Substitutions in an antibody Fv against a DUF433 domain-containing protein

The target is a DUF433 domain-containing protein from the Terrabacteria group.

Target sequence: MKLPEAPELVREIVGEHPYDYYPLGQFVVIAPGVCGGRPTFKYTRLEVSAVLSLLSEGRSIDEVAAAYAMSNLRQEAIREALRLADEALTHPRLND

Starting Fv, numbered sequentially along each chain: VH: EVQLQQSGPELVKPGASVKISCKASGYTFTNHAINWVKQSHGKNLEWIGLINPSNDVIRYNQKFKGKATLTVDKSSRTAYMELLSLTSEDSAVYYCARPFPGQTYLDVWGAGTTVTVSS VL: DIQMTQTTSSLSASLGDRVTISCRASQDINDDLHWYQQKPDGTVNLLIFYADELDSGVPSRFSGSGSGTDYSLTISNLEQEDIATYFCQQFYLGTLTFGGGTKLEIK

Co-folded model of the target and the binder:
């Protein structure tokens, strides 16, 4: 398996509770039962789509990271979300 | 045990400034933002702002820009808030509080610091 | 800015009662809603996070519900130690605001 096209479930303990997720990258995950299974930033209930929408409205990466400093949202997490979106739009189909 | 230990009560004159402290213990200081909250007359809670020692980001409620200045000393694991140009409207209890990592709720609160501005 | 309204500022009830405290947001806050208990001595403790999740060590007689703009905290089987002021809090879109608080007294 070259890159995780079907990432494996990871289980961590956060506080005293399990946190189960499928990693899409270092910072972006799918956590079952969180936000309807839509991509979120790891350890948060902040949807990637919400952050991307703020960027599309003209806010900078710096402004978005600062707005969510409460949740420790880092600029590198936002940049990963952008790279994942770019890869999704431009990734070549390999099952031919 | 996770604790936020706040400095003692302050009695100050109008026009002066005051700096109050919030010392963290029992956790990795740089993993959590520190929020400051004002409570007037035992009633309304107002968010003043936050400082995140992991990336030095500071955010202020617009109402408190120019009134409050937030800083941290990472070596002593202490957050500070300085209130400037004090008036009787600044008399309140001031809390520091931290969020659970990655979350938007405040899981640990300090005991509060009473500031009394006497005219 | 998102306003949080607790229309009941003060509430009096008897031991063993069920009480419900309401909190309304000026817009949809997507369950980014938390409840705190402030004891008469000023001590503040988290009770419920994300509308309905109970913090560790909080008695099961406390529960939260709601979504969108309308949220509730319910205390069943009221006990003397529940004398406190209860605040809701949100942090949707990067600003933190509290409701005005509901003071609970036991008669």

All structures and effects described here are model predictions, and none has been checked by experiment.

1. The heavy-chain A33->T variant is predicted to lose affinity. The alanine, in CDR-H1, only grazes target A69. Threonine also brushes target M70, and light-chain L96 now packs on that methionine, but heavy-chain N35 comes off it. The hydrogen bonds from heavy-chain N31 to target N72 and from heavy-chain N52 to the target A69 backbone also go. The branched side chain probably crowds its neighbours, and the starting design stays.

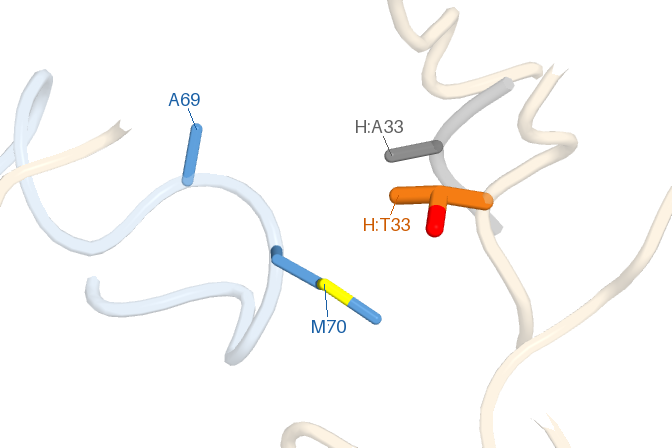
Heavy-chain A33->T beside target A69 and M70, with the old side chain gray, the new one orange and target residues blue. The close-ups each come from a single predicted structure, whose polar contacts are dashed; only those that persist from model to model count as bonds in the text.

2. For light-chain L93->V, predicted binding moves neither up nor down appreciably. This CDR-L3 position makes only glancing contact with target Y68 as either leucine or valine, so shortening the side chain seems to have little to disturb. Leucine is kept.

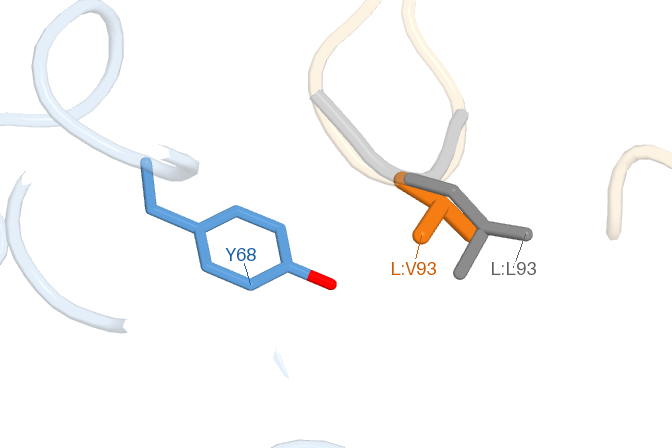
Light-chain L93->V beside target Y68.

3. Looking at heavy-chain A33->K, the predicted call is sharply reduced binding. The variant cannot be placed reliably on the target, so there are no new contacts to interpret. A long, charged lysine is plausibly hard to accommodate where alanine sits close to target A69. The substitution is dropped.

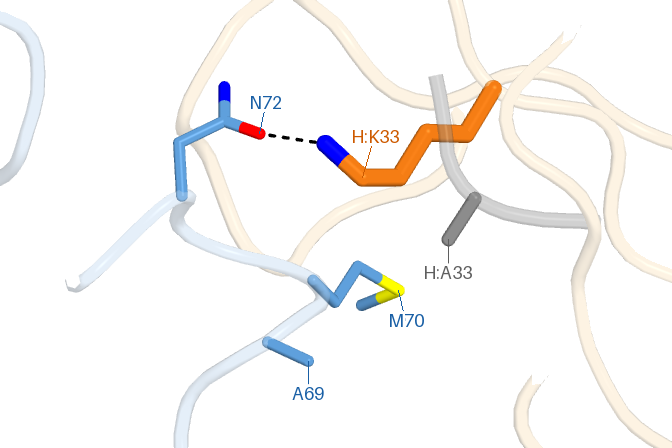
Heavy-chain A33->K with target A69, M70 and N72.

4. With light-chain L96->W, the binder is expected to grip the target far worse. The CDR-L3 leucine lies just within reach of target M70, and the tryptophan variant gives no dependable bound structure. An indole ring may take up room that the methionine needs, though no contacts are available to confirm it. The starting design remains the best so far.

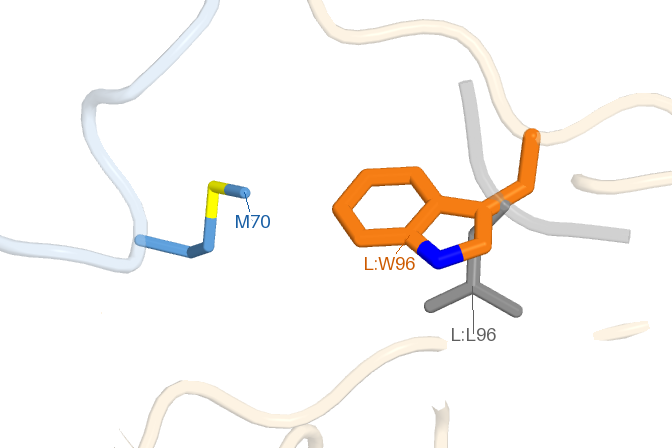
Light-chain L96->W beside target M70.

5. The heavy-chain L50->M + light-chain F91->L variant loses affinity in the model. Both original residues, in CDR-H2 and CDR-L3 respectively, rest against target M70. Light-chain L91 still does, but heavy-chain M50 hardly reaches it, and heavy-chain N35 and L106 lose their hold on it. Heavy-chain N31 also loses its hydrogen bond to target N72, while light-chain L93 gains packing on target L54. The pocket around the methionine appears to loosen, although the two substitutions cannot be judged separately. Neither is kept.

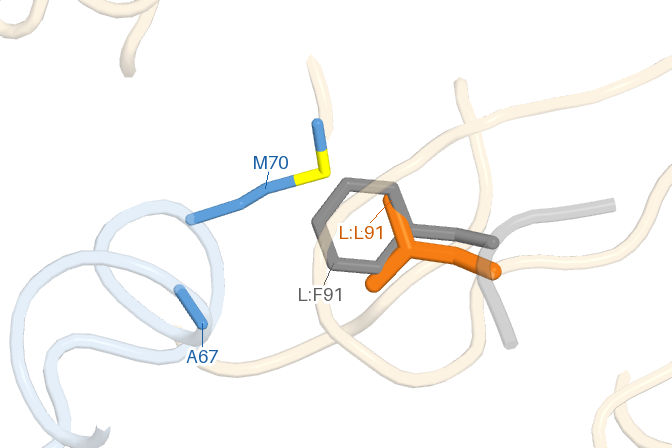
Light-chain F91->L with target A67 and M70.

6. For heavy-chain S54->T + heavy-chain P99->L, the predicted direction of binding is steeply downward. The CDR-H2 serine skims target N72 and R74, and the CDR-H3 proline lies against target M70. No trustworthy complex emerges for the variant. Replacing proline could alter both the loop's shape and the pocket wall, but the threonine may contribute too. Both are discarded.

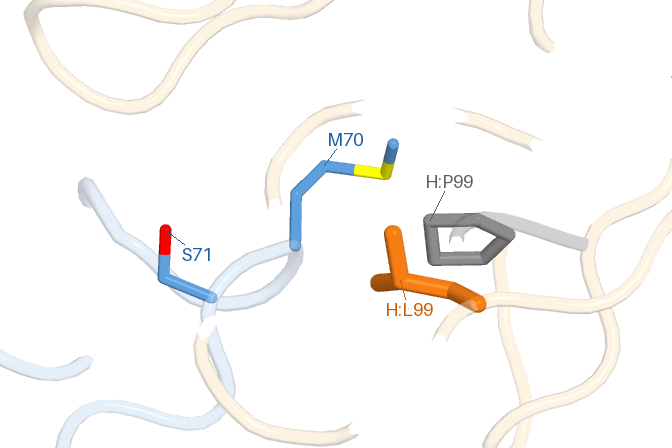
Heavy-chain P99->L with target M70 and S71.

7. On heavy-chain N55->Q, the prediction is enhanced binding. Asparagine at this CDR-H2 position has only a faint contact with target R74. Glutamine packs against target N72 and hydrogen bonds to the backbone of target L73. It offers the same amide on a side chain one methylene longer, which likely supplies the reach needed for that backbone. This becomes the best design so far.

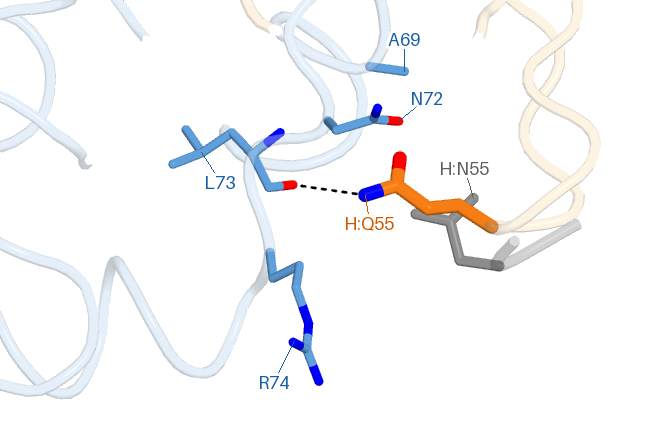
Heavy-chain N55->Q with target A69, N72, L73 and R74.

8. With heavy-chain Q103->A added, the binder is predicted to grip the target better. The CDR-H3 glutamine hydrogen bonds to the backbone of target Y43, whereas alanine uses its own backbone to bond to target S71. Heavy-chain S54 gains a hydrogen bond to target N72, and heavy-chain R59 loses packing on target A66. A small side chain may let the loop settle against the target, repaying the lost side-chain bond. The substitution is carried forward with heavy-chain Q55.

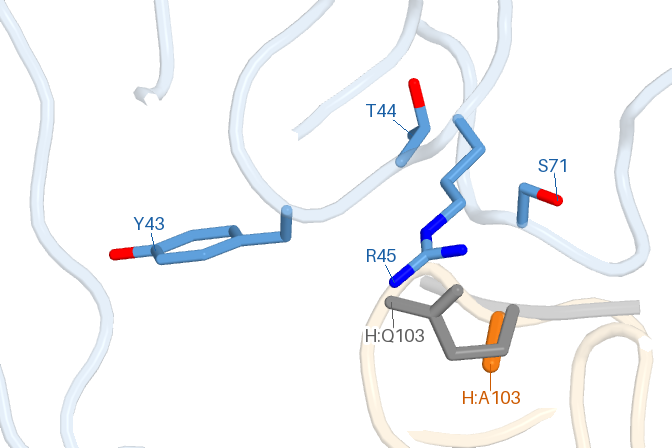
Heavy-chain Q103->A with target Y43, T44, R45 and S71.

9. The heavy-chain A33->Y variant is computed to lose a great deal of affinity. Unlike alanine, with its light touch on target A69, tyrosine packs on target A69 and M70 and hydrogen bonds to the A69 backbone. However, heavy-chain N52 loses its bonds to both target A69 and N72, and heavy-chain N35 leaves target M70. As with threonine and lysine, size is the likely trouble: the ring seems to make its contacts at its neighbours' expense. Alanine stays.

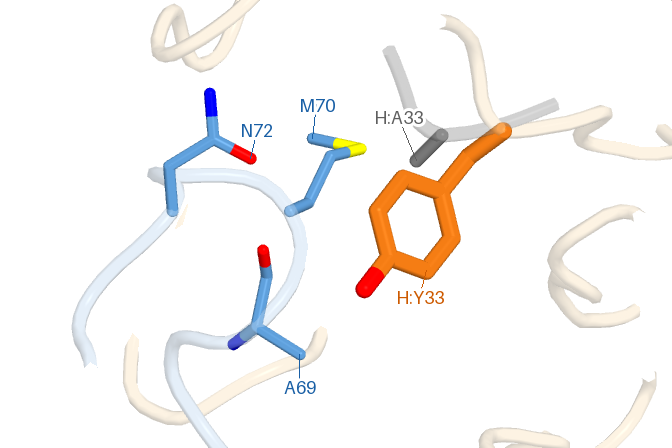
Heavy-chain A33->Y with target A69, M70 and N72.

10. For light-chain S56->N + light-chain F91->L, modelled binding heads far downward. Position 56, in CDR-L2, grazes target H17 before and after, and position 91 keeps its packing on target M70. The losses are on the other chain: heavy-chain N35 leaves target M70, and heavy-chain S54 and Q55 lose their hydrogen bonds to target N72 and L73. Both variants containing light-chain F91->L fare poorly, which suggests that the ring helps seat the target, but neither isolates it. The pair is dropped.

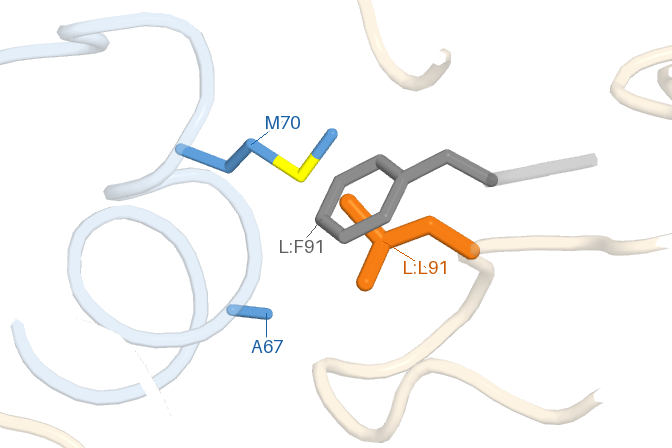
Light-chain F91->L beside target A67 and M70.

11. Turning to heavy-chain A103->E, the predicted call is greatly reduced binding. Alanine's backbone hydrogen bond to target S71 disappears, and glutamate only brushes target Y43, T44, R45, M70 and S71. It forms no salt bridge with the arginine, and new packing of light-chain L96 on target M70 does not compensate. Since glutamine also does less well than alanine, this spot seems to prefer a small residue, and an unpaired charge may add a desolvation cost. Alanine is retained.

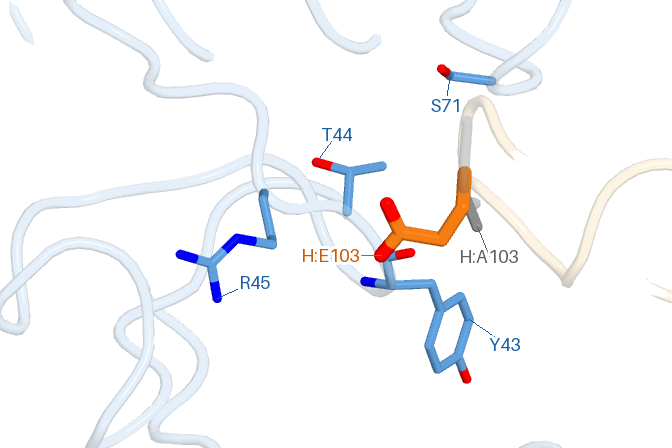
Heavy-chain A103->E with target Y43, T44, R45 and S71.

12. With heavy-chain P99->W + heavy-chain G102->D, the expected grip on the target is much weaker. In the best design so far, the proline contacts target M70 and the glycine backbone hydrogen bonds to target S71. The variant's placement is too uncertain to say what replaces these contacts. Proline restricts a backbone and glycine permits unusual turns, so either substitution could reshape CDR-H3. Neither goes forward.

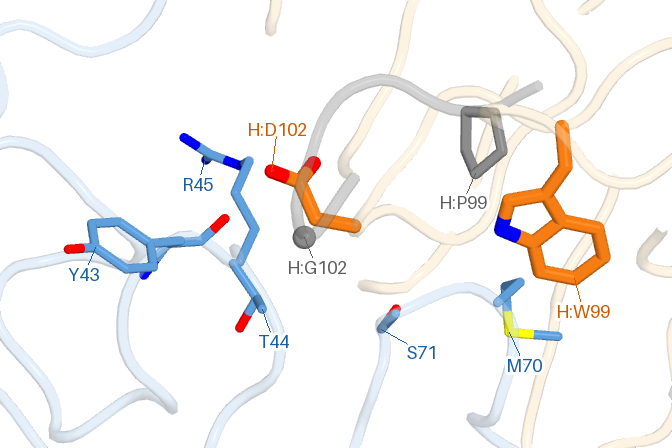
Heavy-chain P99->W + heavy-chain G102->D with target Y43, T44, R45, M70 and S71.

13. The heavy-chain S54->D + heavy-chain P101->L variant is predicted to gain affinity. Aspartate preserves serine's hydrogen bond to target N72 and adds a salt bridge with target R74. In CDR-H3, leucine keeps proline's packing on target V14 and extends it to target Y43. Heavy-chain R59 also regains its packing on target A66. An acid beside an arginine and a larger hydrophobe on a nonpolar patch both make chemical sense, but their shares of the gain are unknown. Both join the best design so far.

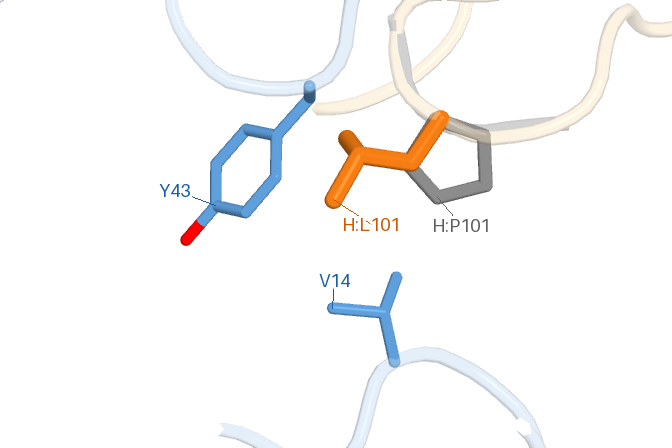
Heavy-chain P101->L with target V14 and Y43.

14. For heavy-chain A33->I + light-chain F91->W, the computed direction of binding is strongly downward. Isoleucine presses on target M70, which alanine only skims. Tryptophan keeps phenylalanine's packing on that methionine but not on target Y68. Heavy-chain N35 again leaves target M70, and heavy-chain N52 and D54 lose hydrogen bonds to target A69 and N72, respectively. A new bond from light-chain S56 to target E16 does not make up for this. Either larger residue could be overfilling the pocket, and both are dropped.

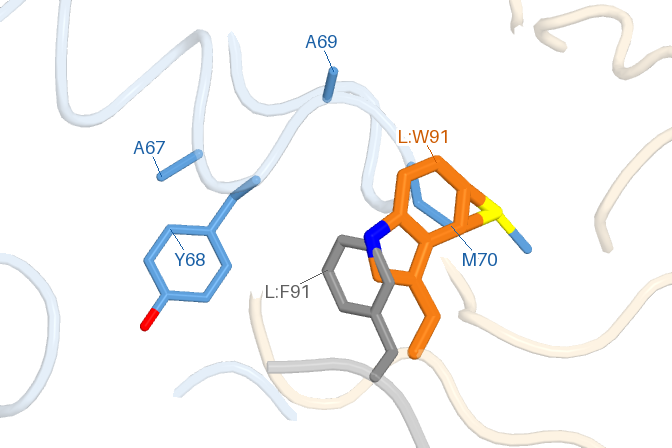
Light-chain F91->W with target A67, Y68, A69 and M70.

15. As for light-chain D55->E, the prediction is essentially no effect on binding. The CDR-L2 aspartate has no lasting contact with the target, and the longer glutamate just reaches target H17. Light-chain F91 loses packing on target Y68 without an evident penalty. Keeping the same charge at the rim of the interface apparently matters little, and aspartate stays.

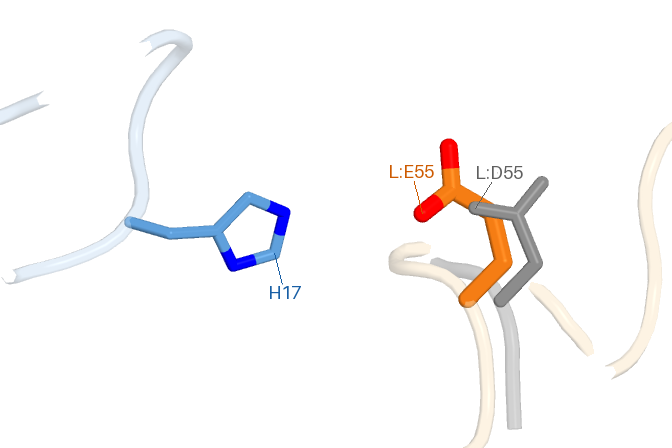
Light-chain D55->E beside target H17.

16. With heavy-chain L101->P + heavy-chain G102->L, the binder is modelled to hold the target far less well. The restored proline gives up leucine's packing on target V14 and Y43. The new leucine at 102 reaches target Y43, but glycine's backbone bond to target S71 is gone. Heavy-chain D54 loses its bond to target N72, and light-chain F91 comes off target Y68. Heavy-chain Q55 gains packing on target N72, while heavy-chain R59 trades packing on target A66 for a bond to the A67 backbone. Moving the leucine along by one position seems to shift the whole fit. Neither substitution is kept.

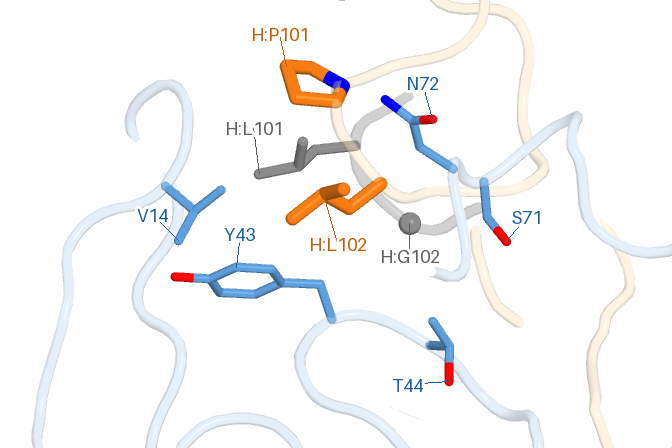
Heavy-chain L101->P + heavy-chain G102->L with target V14, Y43, T44, S71 and N72.

The best design overall carries S54->D + N55->Q + P101->L + Q103->A, all on the heavy chain. It is predicted to bind far better than the starting Fv, and its interface is modelled with confidence.

Final sequence: VH: EVQLQQSGPELVKPGASVKISCKASGYTFTNHAINWVKQSHGKNLEWIGLINPDQDVIRYNQKFKGKATLTVDKSSRTAYMELLSLTSEDSAVYYCARPFLGATYLDVWGAGTTVTVSS VL: DIQMTQTTSSLSASLGDRVTISCRASQDINDDLHWYQQKPDGTVNLLIFYADELDSGVPSRFSGSGSGTDYSLTISNLEQEDIATYFCQQFYLGTLTFGGGTKLEIK

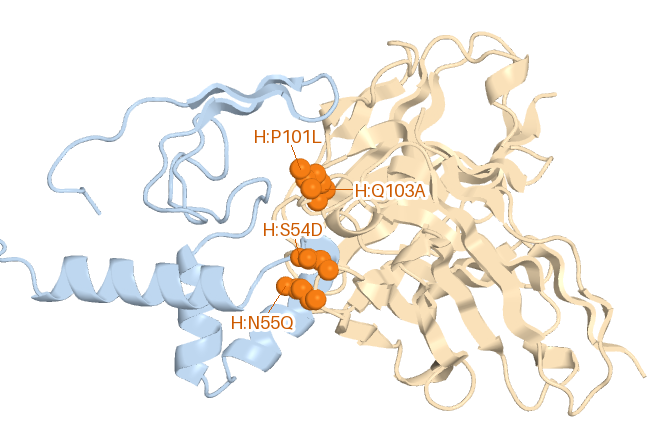
The final complex, with the target pale blue, the binder pale orange and side chains that differ from the start as orange spheres.

The predictions favor a binder that fits closely around target M70, using heavy-chain N35, L50, P99 and L106 together with light-chain F91. Next to that pocket, they favor alanine at heavy-chain 33 and leucine over tryptophan at light-chain 96. Every variant that alters this region is predicted to bind worse, although heavy-chain 50 and 99 and light-chain 91 change only in pairs.

Along target A69 to R74, the preference is for polar groups with suitable reach. Heavy-chain N52 bonds to the target A69 backbone and to N72, glutamine at heavy-chain 55 reaches the target L73 backbone, and aspartate at heavy-chain 54 pairs with target R74. In CDR-H3, the favored arrangement has hydrophobic F100 and L101 covering target V14, G15 and Y43, followed by small G102 and A103, whose backbones bond to target S71. Light-chain Y50 and E53 meet target R45 with a ring and a negative charge, though no variant tests them.

The predictions argue against extra bulk around target M70, long polar or acidic side chains at heavy-chain 103 and, on the evidence of paired substitutions, replacing heavy-chain P99 or G102. They also warn against new contacts that displace existing ones: every variant that loses the packing of heavy-chain N35 on target M70 is predicted to bind less well.